# Mutating a minibinder against a HicB-like antitoxin

The starting design is a 68-residue minibinder, a proline-rich loop followed by helices. Its target is a HicB-like antitoxin domain-containing protein from Desulfovibrionaceae.

Target: MKRPYPAILHTDDGTSYGVTIPDLPGCFTSGDTLDQALAAVQEAVEACLFDAGEAPQASPATDVLGMAEAEGGLLAFVEVDLSFLDQNLG

Starting design: GPPPPPLNPADPEEYKEAIAKMSPKQLAQQYKMIKSLLAKPSKGSKRFLATLKKDEELQELFKDVLNQ

Predicted starting complex, target first:
């Protein structure tokens, strides 16, 4: 099952990129390119939710805009594969 | 490993609602970032940019950067 989460893309100089998912505390990635930062997202989510048992609901994007993580970044969404959690529910 | 997840405005109506609530400073940052993505298209940004161009209201909101 895939769920879209609001995400904030940052780039300070166009030569490095960060992706943050504010609804998933501690879930952020970086890379020299956008695709490198995005490629790390799924592993970061699985590590962030390793012991959670469930994933938080996605916040409305308007709530995310009020968060500090959104400052200076691009608001977008990333689809996160949550099937690793659903296997535990049977 | 697996292919990177694409950026997208998962629901154009939700994205437009967020844009409408942005401060002028936040909106300017959205424009700047979108211009940067257009200058260096990638697999991860392609769906996001295509959605901006297909939705009439989003295309109109960002026309100055989408048209270059």
């Amino acid at each position: 099952m895939k769920r879209p989460y609001p995400a904030i893309l940052h780039t300070d100089d166009g030569t490095s990129y960060g992706v943050t998912i504010p609804d998933l505390p501690g879930c952020f990635t970086s890379g020299d390119t956008l695709d490198q930062a995005l490629a790390a997202v799924q592993e970061a989510v699985e590590a962030c939710l390793f012991d959670a048992g469930e994933a938080p609901q996605a916040s409305p994007a308007t709530d995310v805009l009020g968060m500090a993580e959104a400052e200076g970044g691009l608001l977008a969404f990333v689809e996160v594969d949550l099937s690793f959690l659903d296997q535990n529910l049977g | 490993g697996p292919p990177p997840p694409p950026l997208n405005p998962a629901d154009p109506e939700e994205y437009k609602e967020a844009i409408a609530k942005m401060s002028p400073k936040q909106l300017a940052q959205q424009y700047k970032m979108i211009k940067s993505l257009l200058a260096k298209p990638s697999k991860g940004s392609k769906r996001f940019l295509a959605t901006l161009k297909k939705d009439e209201e989003l295309q109109e909101l960002f026309k100055d950067v989408l048209n270059q």

The binder's opening loop runs past the target's Leu38 and pairs, backbone to backbone, with Phe77 on a strand. Helix 1 lies against the target's Ala61, Thr62 and Leu75, helix 2 covers Leu9 and Leu74, and helix 3 begins at Asp35.

All structures and outcomes here are computed, with a predicted interface score standing in for experiment. Each mutant is built on the best design so far and compared with it.

## L7Y/M33Q

Problem: The binder's loop residue Leu7 rests on the target's Leu34, Leu38 and Ala76, while Met33 in helix 2 covers Leu9, His10, Thr11 and Leu74. What happens with tyrosine and glutamine in their places?

Solution: The mutant ranks far lower, and the model cannot place it reliably. Tyrosine may crowd its site, or polar glutamine may suit the leucines poorly; the effects cannot be separated.

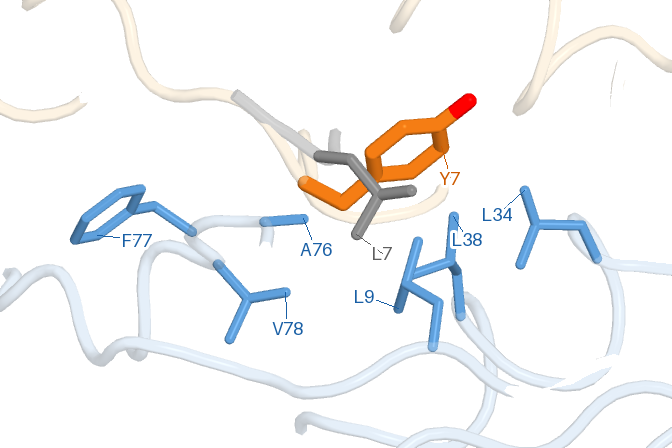
L7Y by the target's Leu34, Leu38 and Ala76, with the old side chain gray, the new one orange and target residues blue. These views use one predicted model apiece and draw its polar contacts as dashes; the text goes by what most predictions agree on, which may be fewer bonds.

## Q30H

Problem: Gln30 in helix 2 lies against the target's Leu74 and hydrogen-bonds to the Leu75 backbone. How does histidine compare?

Solution: Predicted binding is much weaker, with no dependable pose. A rigid ring probably cannot reproduce the reach and bonding geometry of glutamine's amide.

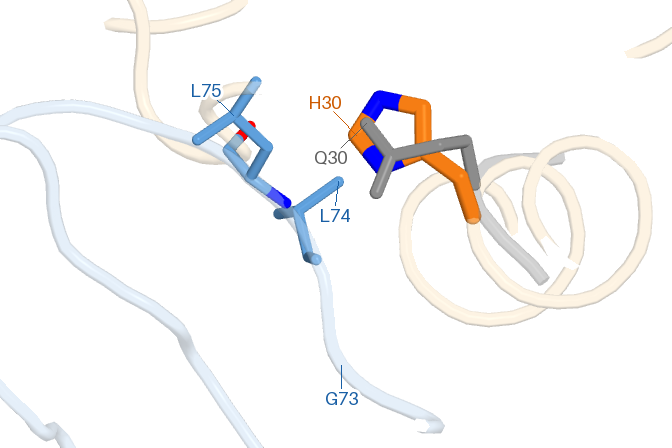
Q30H, overlaid on the earlier design's pose, by the target's Gly73, Leu74 and Leu75.

## P6E

Problem: Pro6 in the opening loop only grazes the target's Phe77, Val78 and Glu79. What does glutamate do here?

Solution: Predicted affinity increases, and P6E is kept. Glu6 itself makes little contact, but the binder's Pro3 now settles on the target's Glu79, Val80 and Asp81. Removing a proline may let the loop lie more favorably.

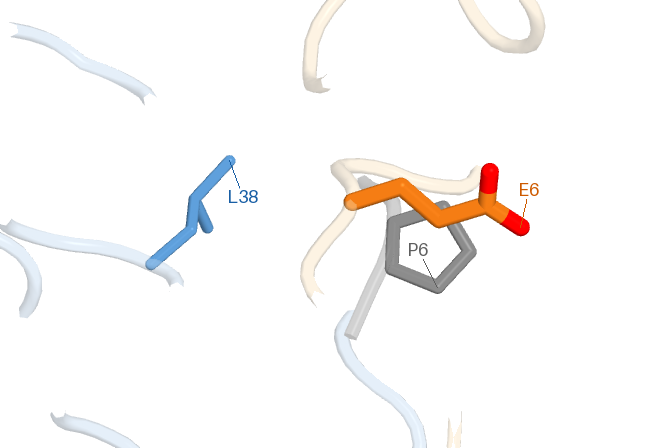
P6E beside the target's Leu38.

## Q29D

Problem: Gln29 in helix 2 touches the target's Gly72 and Gly73, hydrogen-bonding to the Gly72 backbone. What follows from substituting aspartate?

Solution: This mutant is superior by the score and becomes the best design so far. Asp29 touches Gly72 without the hydrogen bond, while the binder's Gln30 gains a bond to the Gly73 backbone and loses packing against Leu75. The shorter side chain may give its neighbor room to adjust.

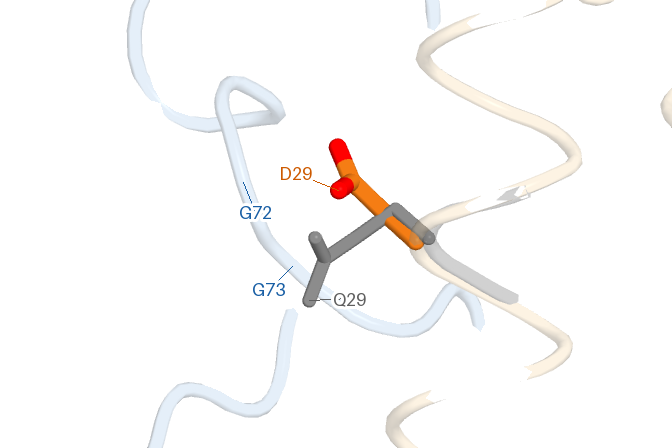
Q29D beside the target's Gly72 and Gly73.

## K43A

Problem: Lys43, at the start of helix 3, hydrogen-bonds through its backbone to the target's Asp35. How does alanine fare?

Solution: The ranking is essentially unchanged, and Lys43 stays. Ala43 makes the same backbone bond, and the binder's Ser42 also bonds to Asp35. The lysine side chain appears dispensable.

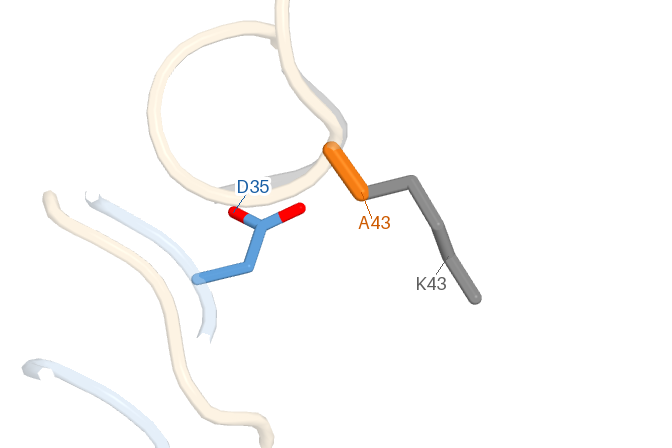
K43A beside the target's Asp35.

## K32R/K43A

Problem: Lys32 in helix 2 has no persistent target contact. What if it becomes arginine while Lys43, the backbone partner of the target's Asp35, again becomes alanine?

Solution: Predicted binding is about the same, so neither mutation is kept. Arg32 bonds to the target's Gly72 backbone, and the Asp35 contacts match those of K43A alone. The added bond evidently contributes little in this setting.

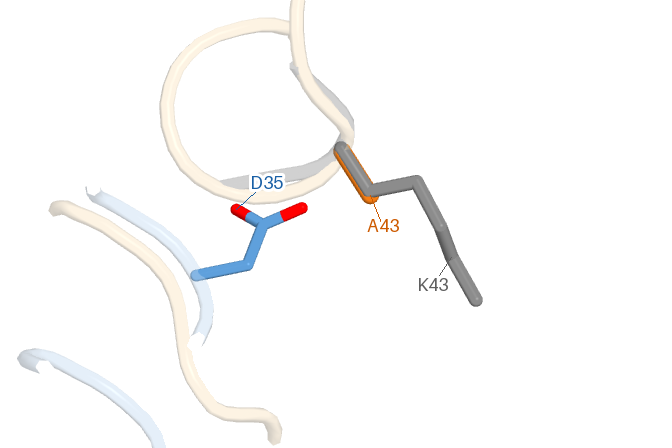
K43A, from the double mutant, by the target's Asp35.

## N8S/K21A/M33I

Problem: Asn8 in the loop pairs with the target's Phe77 backbone and touches Phe77 and Val78. Lys21 in helix 1 rests on Thr62, and Met33 covers Leu9, His10, Thr11 and Leu74. What do serine, alanine and isoleucine do together?

Solution: The mutant ranks higher, and all three carry forward. Ser8 preserves the backbone pairing, Ala21 only brushes the target, and Ile33 sits on Thr11, Gly73 and Leu74. Compact, nonpolar isoleucine plausibly suits that surface, but no single mutation can be credited.

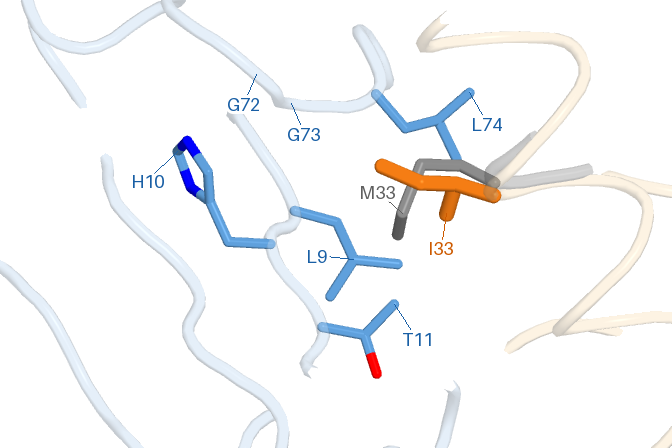
M33I by the target's Leu9, Thr11, Gly73 and Leu74.

## Q26P/S45H

Problem: Gln26 in helix 2 hydrogen-bonds to the target's Leu65 backbone, and Ser45 in helix 3 skims Leu34. What is the effect of proline and histidine?

Solution: Predicted affinity decreases sharply. Pro26 makes no lasting contact, His45 still only skims Leu34, the binder shifts, and its Pro3 contacts disappear. Proline cannot donate the lost hydrogen bond and may disturb the helix, though histidine could share the blame.

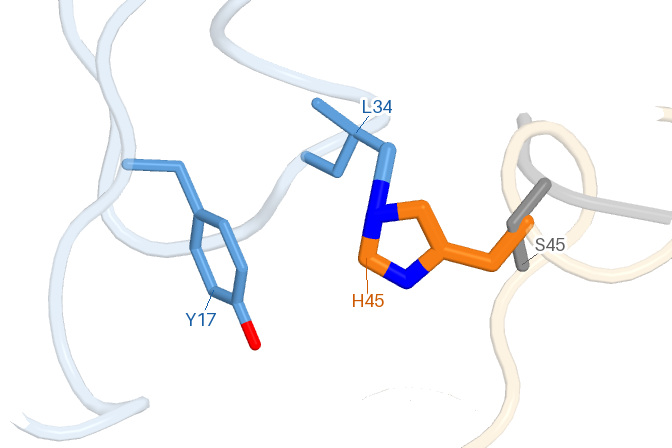
S45H by the target's Tyr17 and Leu34.

## G1K/P5I

Problem: In the opening loop, Gly1 lightly touches the target's Lys2 and Asp81, and Pro5 rests on Leu38 and Ala39. How do lysine and isoleucine compare?

Solution: The pair is inferior by the score. Lys1 finds no stable partner, Ile5 moves onto the target's Val41, Gln42 and Val78, and the binder's Pro3 loses its contacts. The loop seems to be rerouted, by either or both mutations.

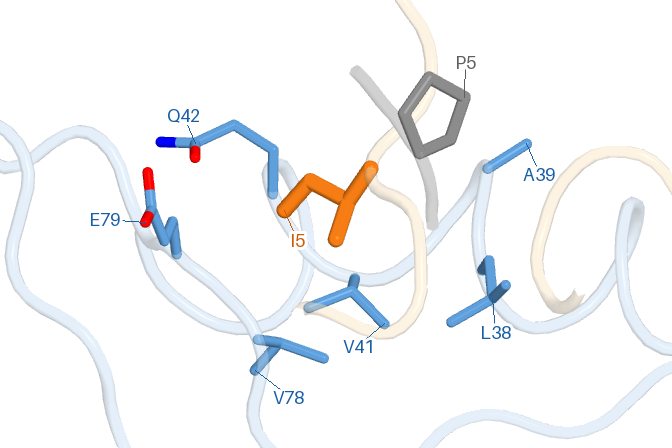
P5I among the target's Leu38, Ala39, Val41, Gln42 and Val78.

## F48M

Problem: Phe48 in helix 3 lies on the target's Leu74 and Ala76. What happens with methionine?

Solution: Predicted binding is weaker. Met48 keeps Leu74 but misses Ala76, and the binder's Pro3 and Ala18 lose contacts too. A broad, rigid ring probably fills this site better than a flexible chain.

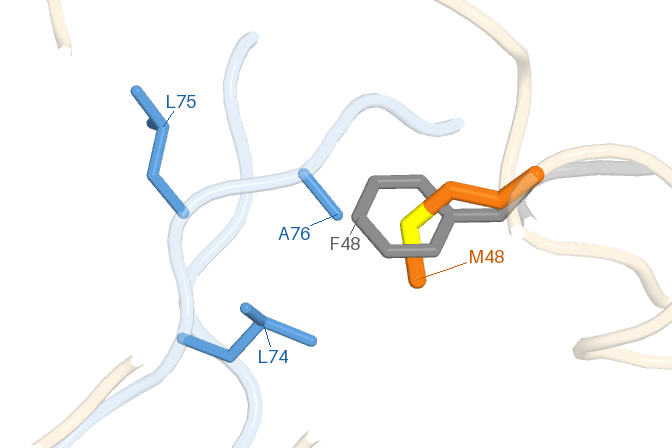
F48M by the target's Leu74, Leu75 and Ala76.

## I33R

Problem: Ile33 sits on the target's Thr11, Gly73 and Leu74. How does arginine fare there?

Solution: It ranks much lower. Arg33 retains only Leu74, and the binder's Pro3 comes away, although its Asp29 gains a bond to the target's Gly72 backbone. A long, charged side chain likely fits poorly on this largely nonpolar patch.

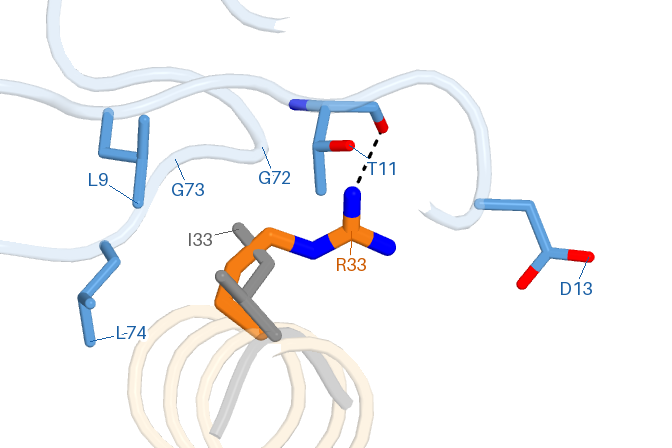
I33R by the target's Thr11, Gly73 and Leu74.

## E6R

Problem: Glu6 makes only glancing contact with the target's Leu38, Phe77 and Val78. What does reversing its charge with arginine do?

Solution: Predicted affinity decreases. Arg6 grazes the same residues, but the binder's Pro3 loses its hold, even as Tyr15 and Ser42 gain contacts. Proline removal alone thus seems an incomplete account of P6E, and the direct contacts do not explain why glutamate is preferred.

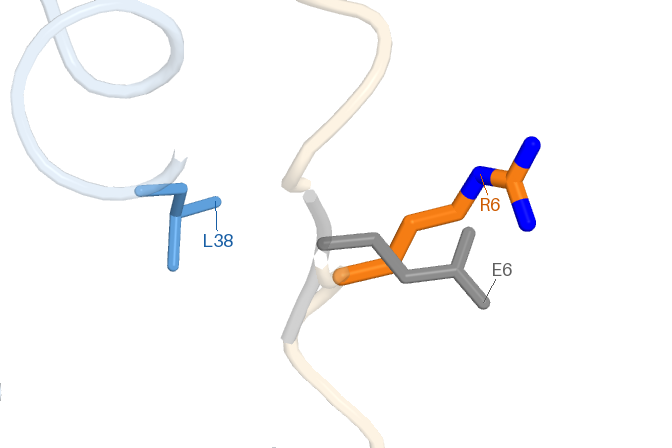
E6R beside the target's Leu38.

## L7I/M22V/Q26W

Problem: Leu7 touches the target's Leu38 and Ala76. Met22, between helices 1 and 2, spans Leu65 and Leu75, and Gln26 bonds to the Leu65 backbone. What comes of isoleucine, valine and tryptophan?

Solution: The mutant is far inferior by the score. Ile7 keeps both contacts, but Val22 hardly reaches Leu65, and Trp26 lies on Leu65 and Leu75 without the hydrogen bond. The binder's Pro3 and Glu14 also lose interactions. Positions 22 and 26 are the likelier causes, though neither is tested alone.

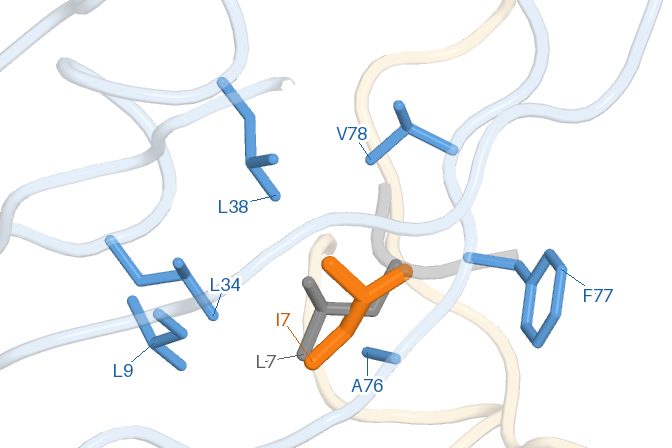
L7I by the target's Leu34, Leu38 and Ala76.

## E17D/D29W/I33Y

Problem: Glu17 in helix 1 brushes the target's Thr62, Asp29 touches Gly72, and Ile33 covers Thr11, Gly73 and Leu74. What do aspartate, tryptophan and tyrosine bring?

Solution: Predicted binding is much weaker. Asp17 remains peripheral, Trp29 adds the target's Glu71, and Tyr33 adds His10 plus bonds to the Thr11 and Gly72 backbones. Yet the binder's Pro3 detaches. The bulky rings may make local contacts at the expense of the overall fit.

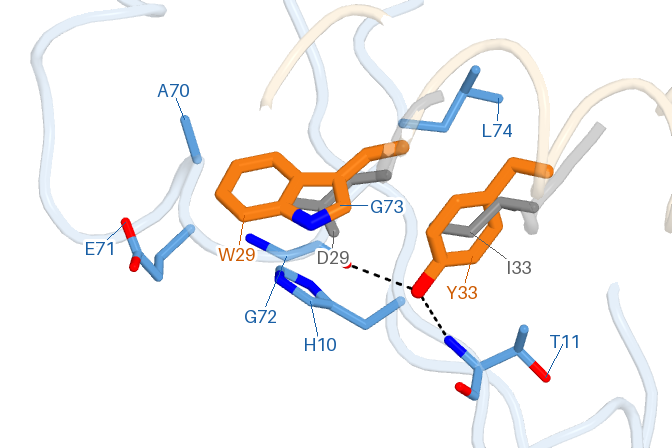
I33Y and D29W by the target's His10, Thr11, Glu71, Gly72 and Leu74.

## A21L

Problem: Ala21 just reaches the target's Thr62 and Leu65. What does the larger leucine do?

Solution: The mutant ranks about level, so Ala21 stays. Leu21 rests on Thr62, as lysine once did, suggesting that this contact matters little.

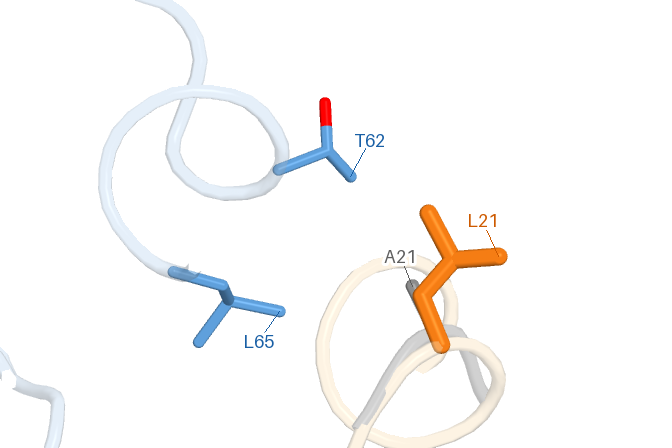
A21L by the target's Thr62 and Leu65.

## L37E

Problem: Leu37 in helix 2 sits against the target's Leu9. How does glutamate compare?

Solution: Predicted affinity decreases. Glu37 leaves Leu9 and only grazes Tyr17 and Leu34. The binder's Ile33 picks up Leu9 and Ser42 meets Leu34, but Pro3 loses its contacts. A carboxylate is probably a poor substitute in this hydrophobic pairing.

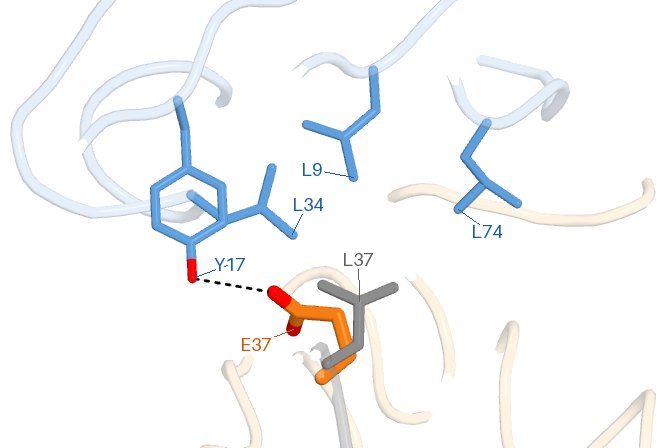
L37E among the target's Leu9, Tyr17 and Leu34.

## P9I/S36D

Problem: Pro9 in the opening loop has no consistent partner, and Ser36 in helix 2 skims the target's Thr11, Asp13 and Gly14. What happens with isoleucine and aspartate?

Solution: Predicted binding is stronger, and both are kept. Ile9 brushes the target's Phe77, while Asp36 lies against Tyr17 and hydrogen-bonds to it. The binder's Tyr15 replaces Glu14 against Phe77, and Ile33 reaches Leu9. A carboxylate is a good partner for a tyrosine hydroxyl, which may explain the gain, but Ile9 could also contribute.

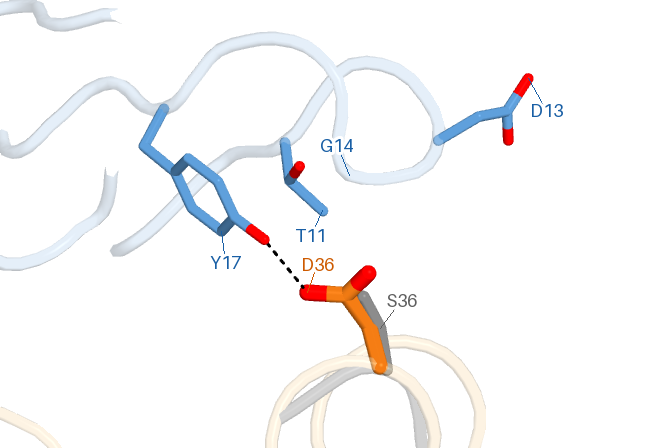
S36D by the target's Thr11, Asp13, Gly14 and Tyr17.

## Y15G/A21I

Problem: Tyr15 in helix 1 lies on the target's Leu75 and Phe77 and bonds to the Leu75 backbone. Ala21 skims Thr62 and Leu65. What do glycine and isoleucine do?

Solution: The mutant ranks far lower. Gly15 loses tyrosine's contacts and the binder's Ala18 leaves the target's Ala61, although Ile21 engages Thr62 and Leu65 and Glu14 regains Phe77. Since position 21 tolerates leucine, the likelier cause is Y15G, which removes an anchor and may loosen the helix.

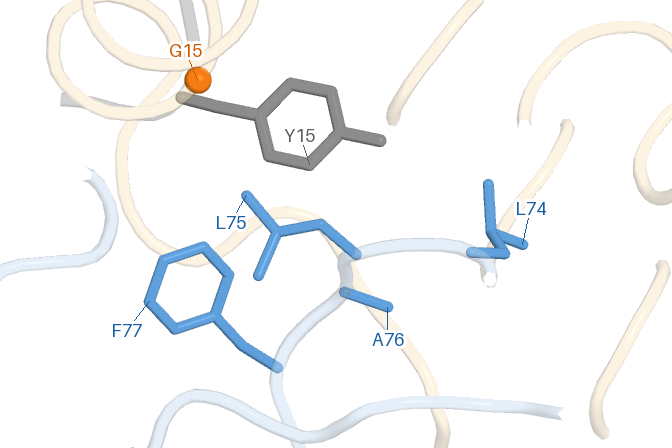
Y15G by the target's Leu75 and Phe77.

## S8Y/K32R

Problem: Ser8 pairs with the target's Phe77 backbone, and Lys32 faintly touches Asp13. How do tyrosine and arginine fare together?

Solution: Predicted affinity increases, and both carry forward. Tyr8 keeps the pairing and lies across the target's Phe77, Val78 and Glu79, while the binder's Tyr15 leaves Phe77. Arg32 bonds to the Thr11 and Gly72 backbones. The earlier neutral result with K32R points toward tyrosine's added coverage, but arginine's surroundings have changed and it may help too.

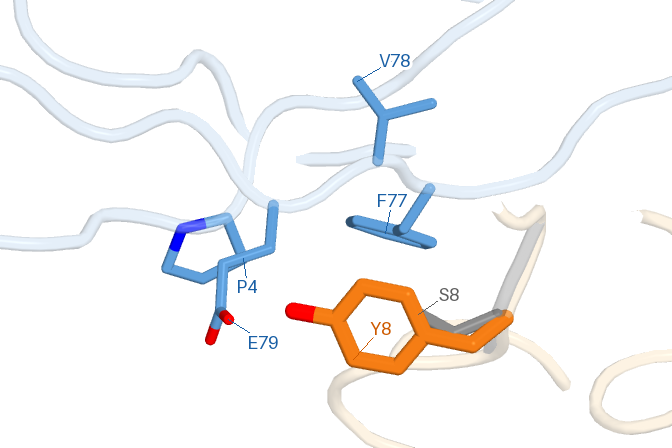
S8Y by the target's Pro4, Phe77, Val78 and Glu79.

## The final design

This last mutant is the best overall. It carries P6E/N8Y/P9I/K21A/Q29D/K32R/M33I/S36D and ranks far higher than the start, with a confidently predicted interface.

Final design: GPPPPELYIADPEEYKEAIAAMSPKQLADQYRIIKDLLAKPSKGSKRFLATLKKDEELQELFKDVLNQ

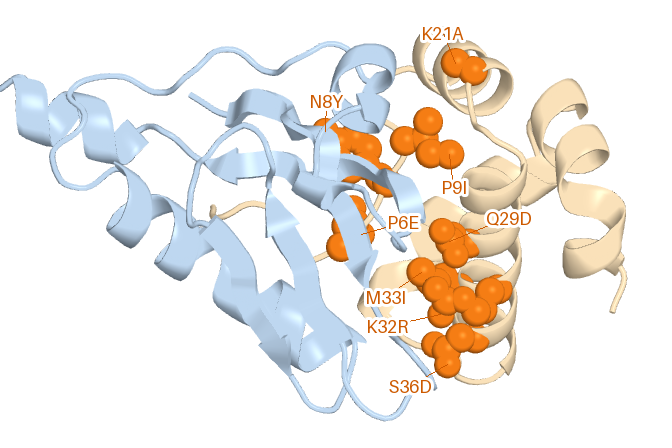
The final complex, with the target pale blue, the binder pale orange and side chains that differ from the start as orange spheres.

## What this target wants

The predictions favor a binder that follows the target's strand from Leu74 to Asp81. Binder position 8 pairs with the Phe77 backbone, while Tyr15 and Gln30 supply hydrogen bonds to the Leu75 backbone. Around these sit nonpolar side chains: Leu7 on the target's Leu38 and Ala76, Met22 on Leu65 and Leu75, Ile33 on Leu74, Leu37 on Leu9, and aromatic Phe48 across Leu74 and Ala76. Single mutations support the choices at 30, 33, 37 and 48; the evidence at 7, 15 and 22 comes from combinations.

At the edges, the predictions favor glutamate at binder position 6 and aspartate at 29. Tyr8, Arg32 and Asp36 belong to improved combinations, while positions 21 and 43 appear tolerant. The binder's Pro3 resting on the target's Glu79, Val80 and Asp81 is a useful sign of fit, as many lower-ranked mutants lose it.

The predictions disfavor histidine at binder position 30, arginine at 6 or 33, glutamate at 37 and methionine at 48. Less certainly, they argue against removing Tyr15, replacing Gln26 or putting bulky rings at both 29 and 33, even when new contacts form.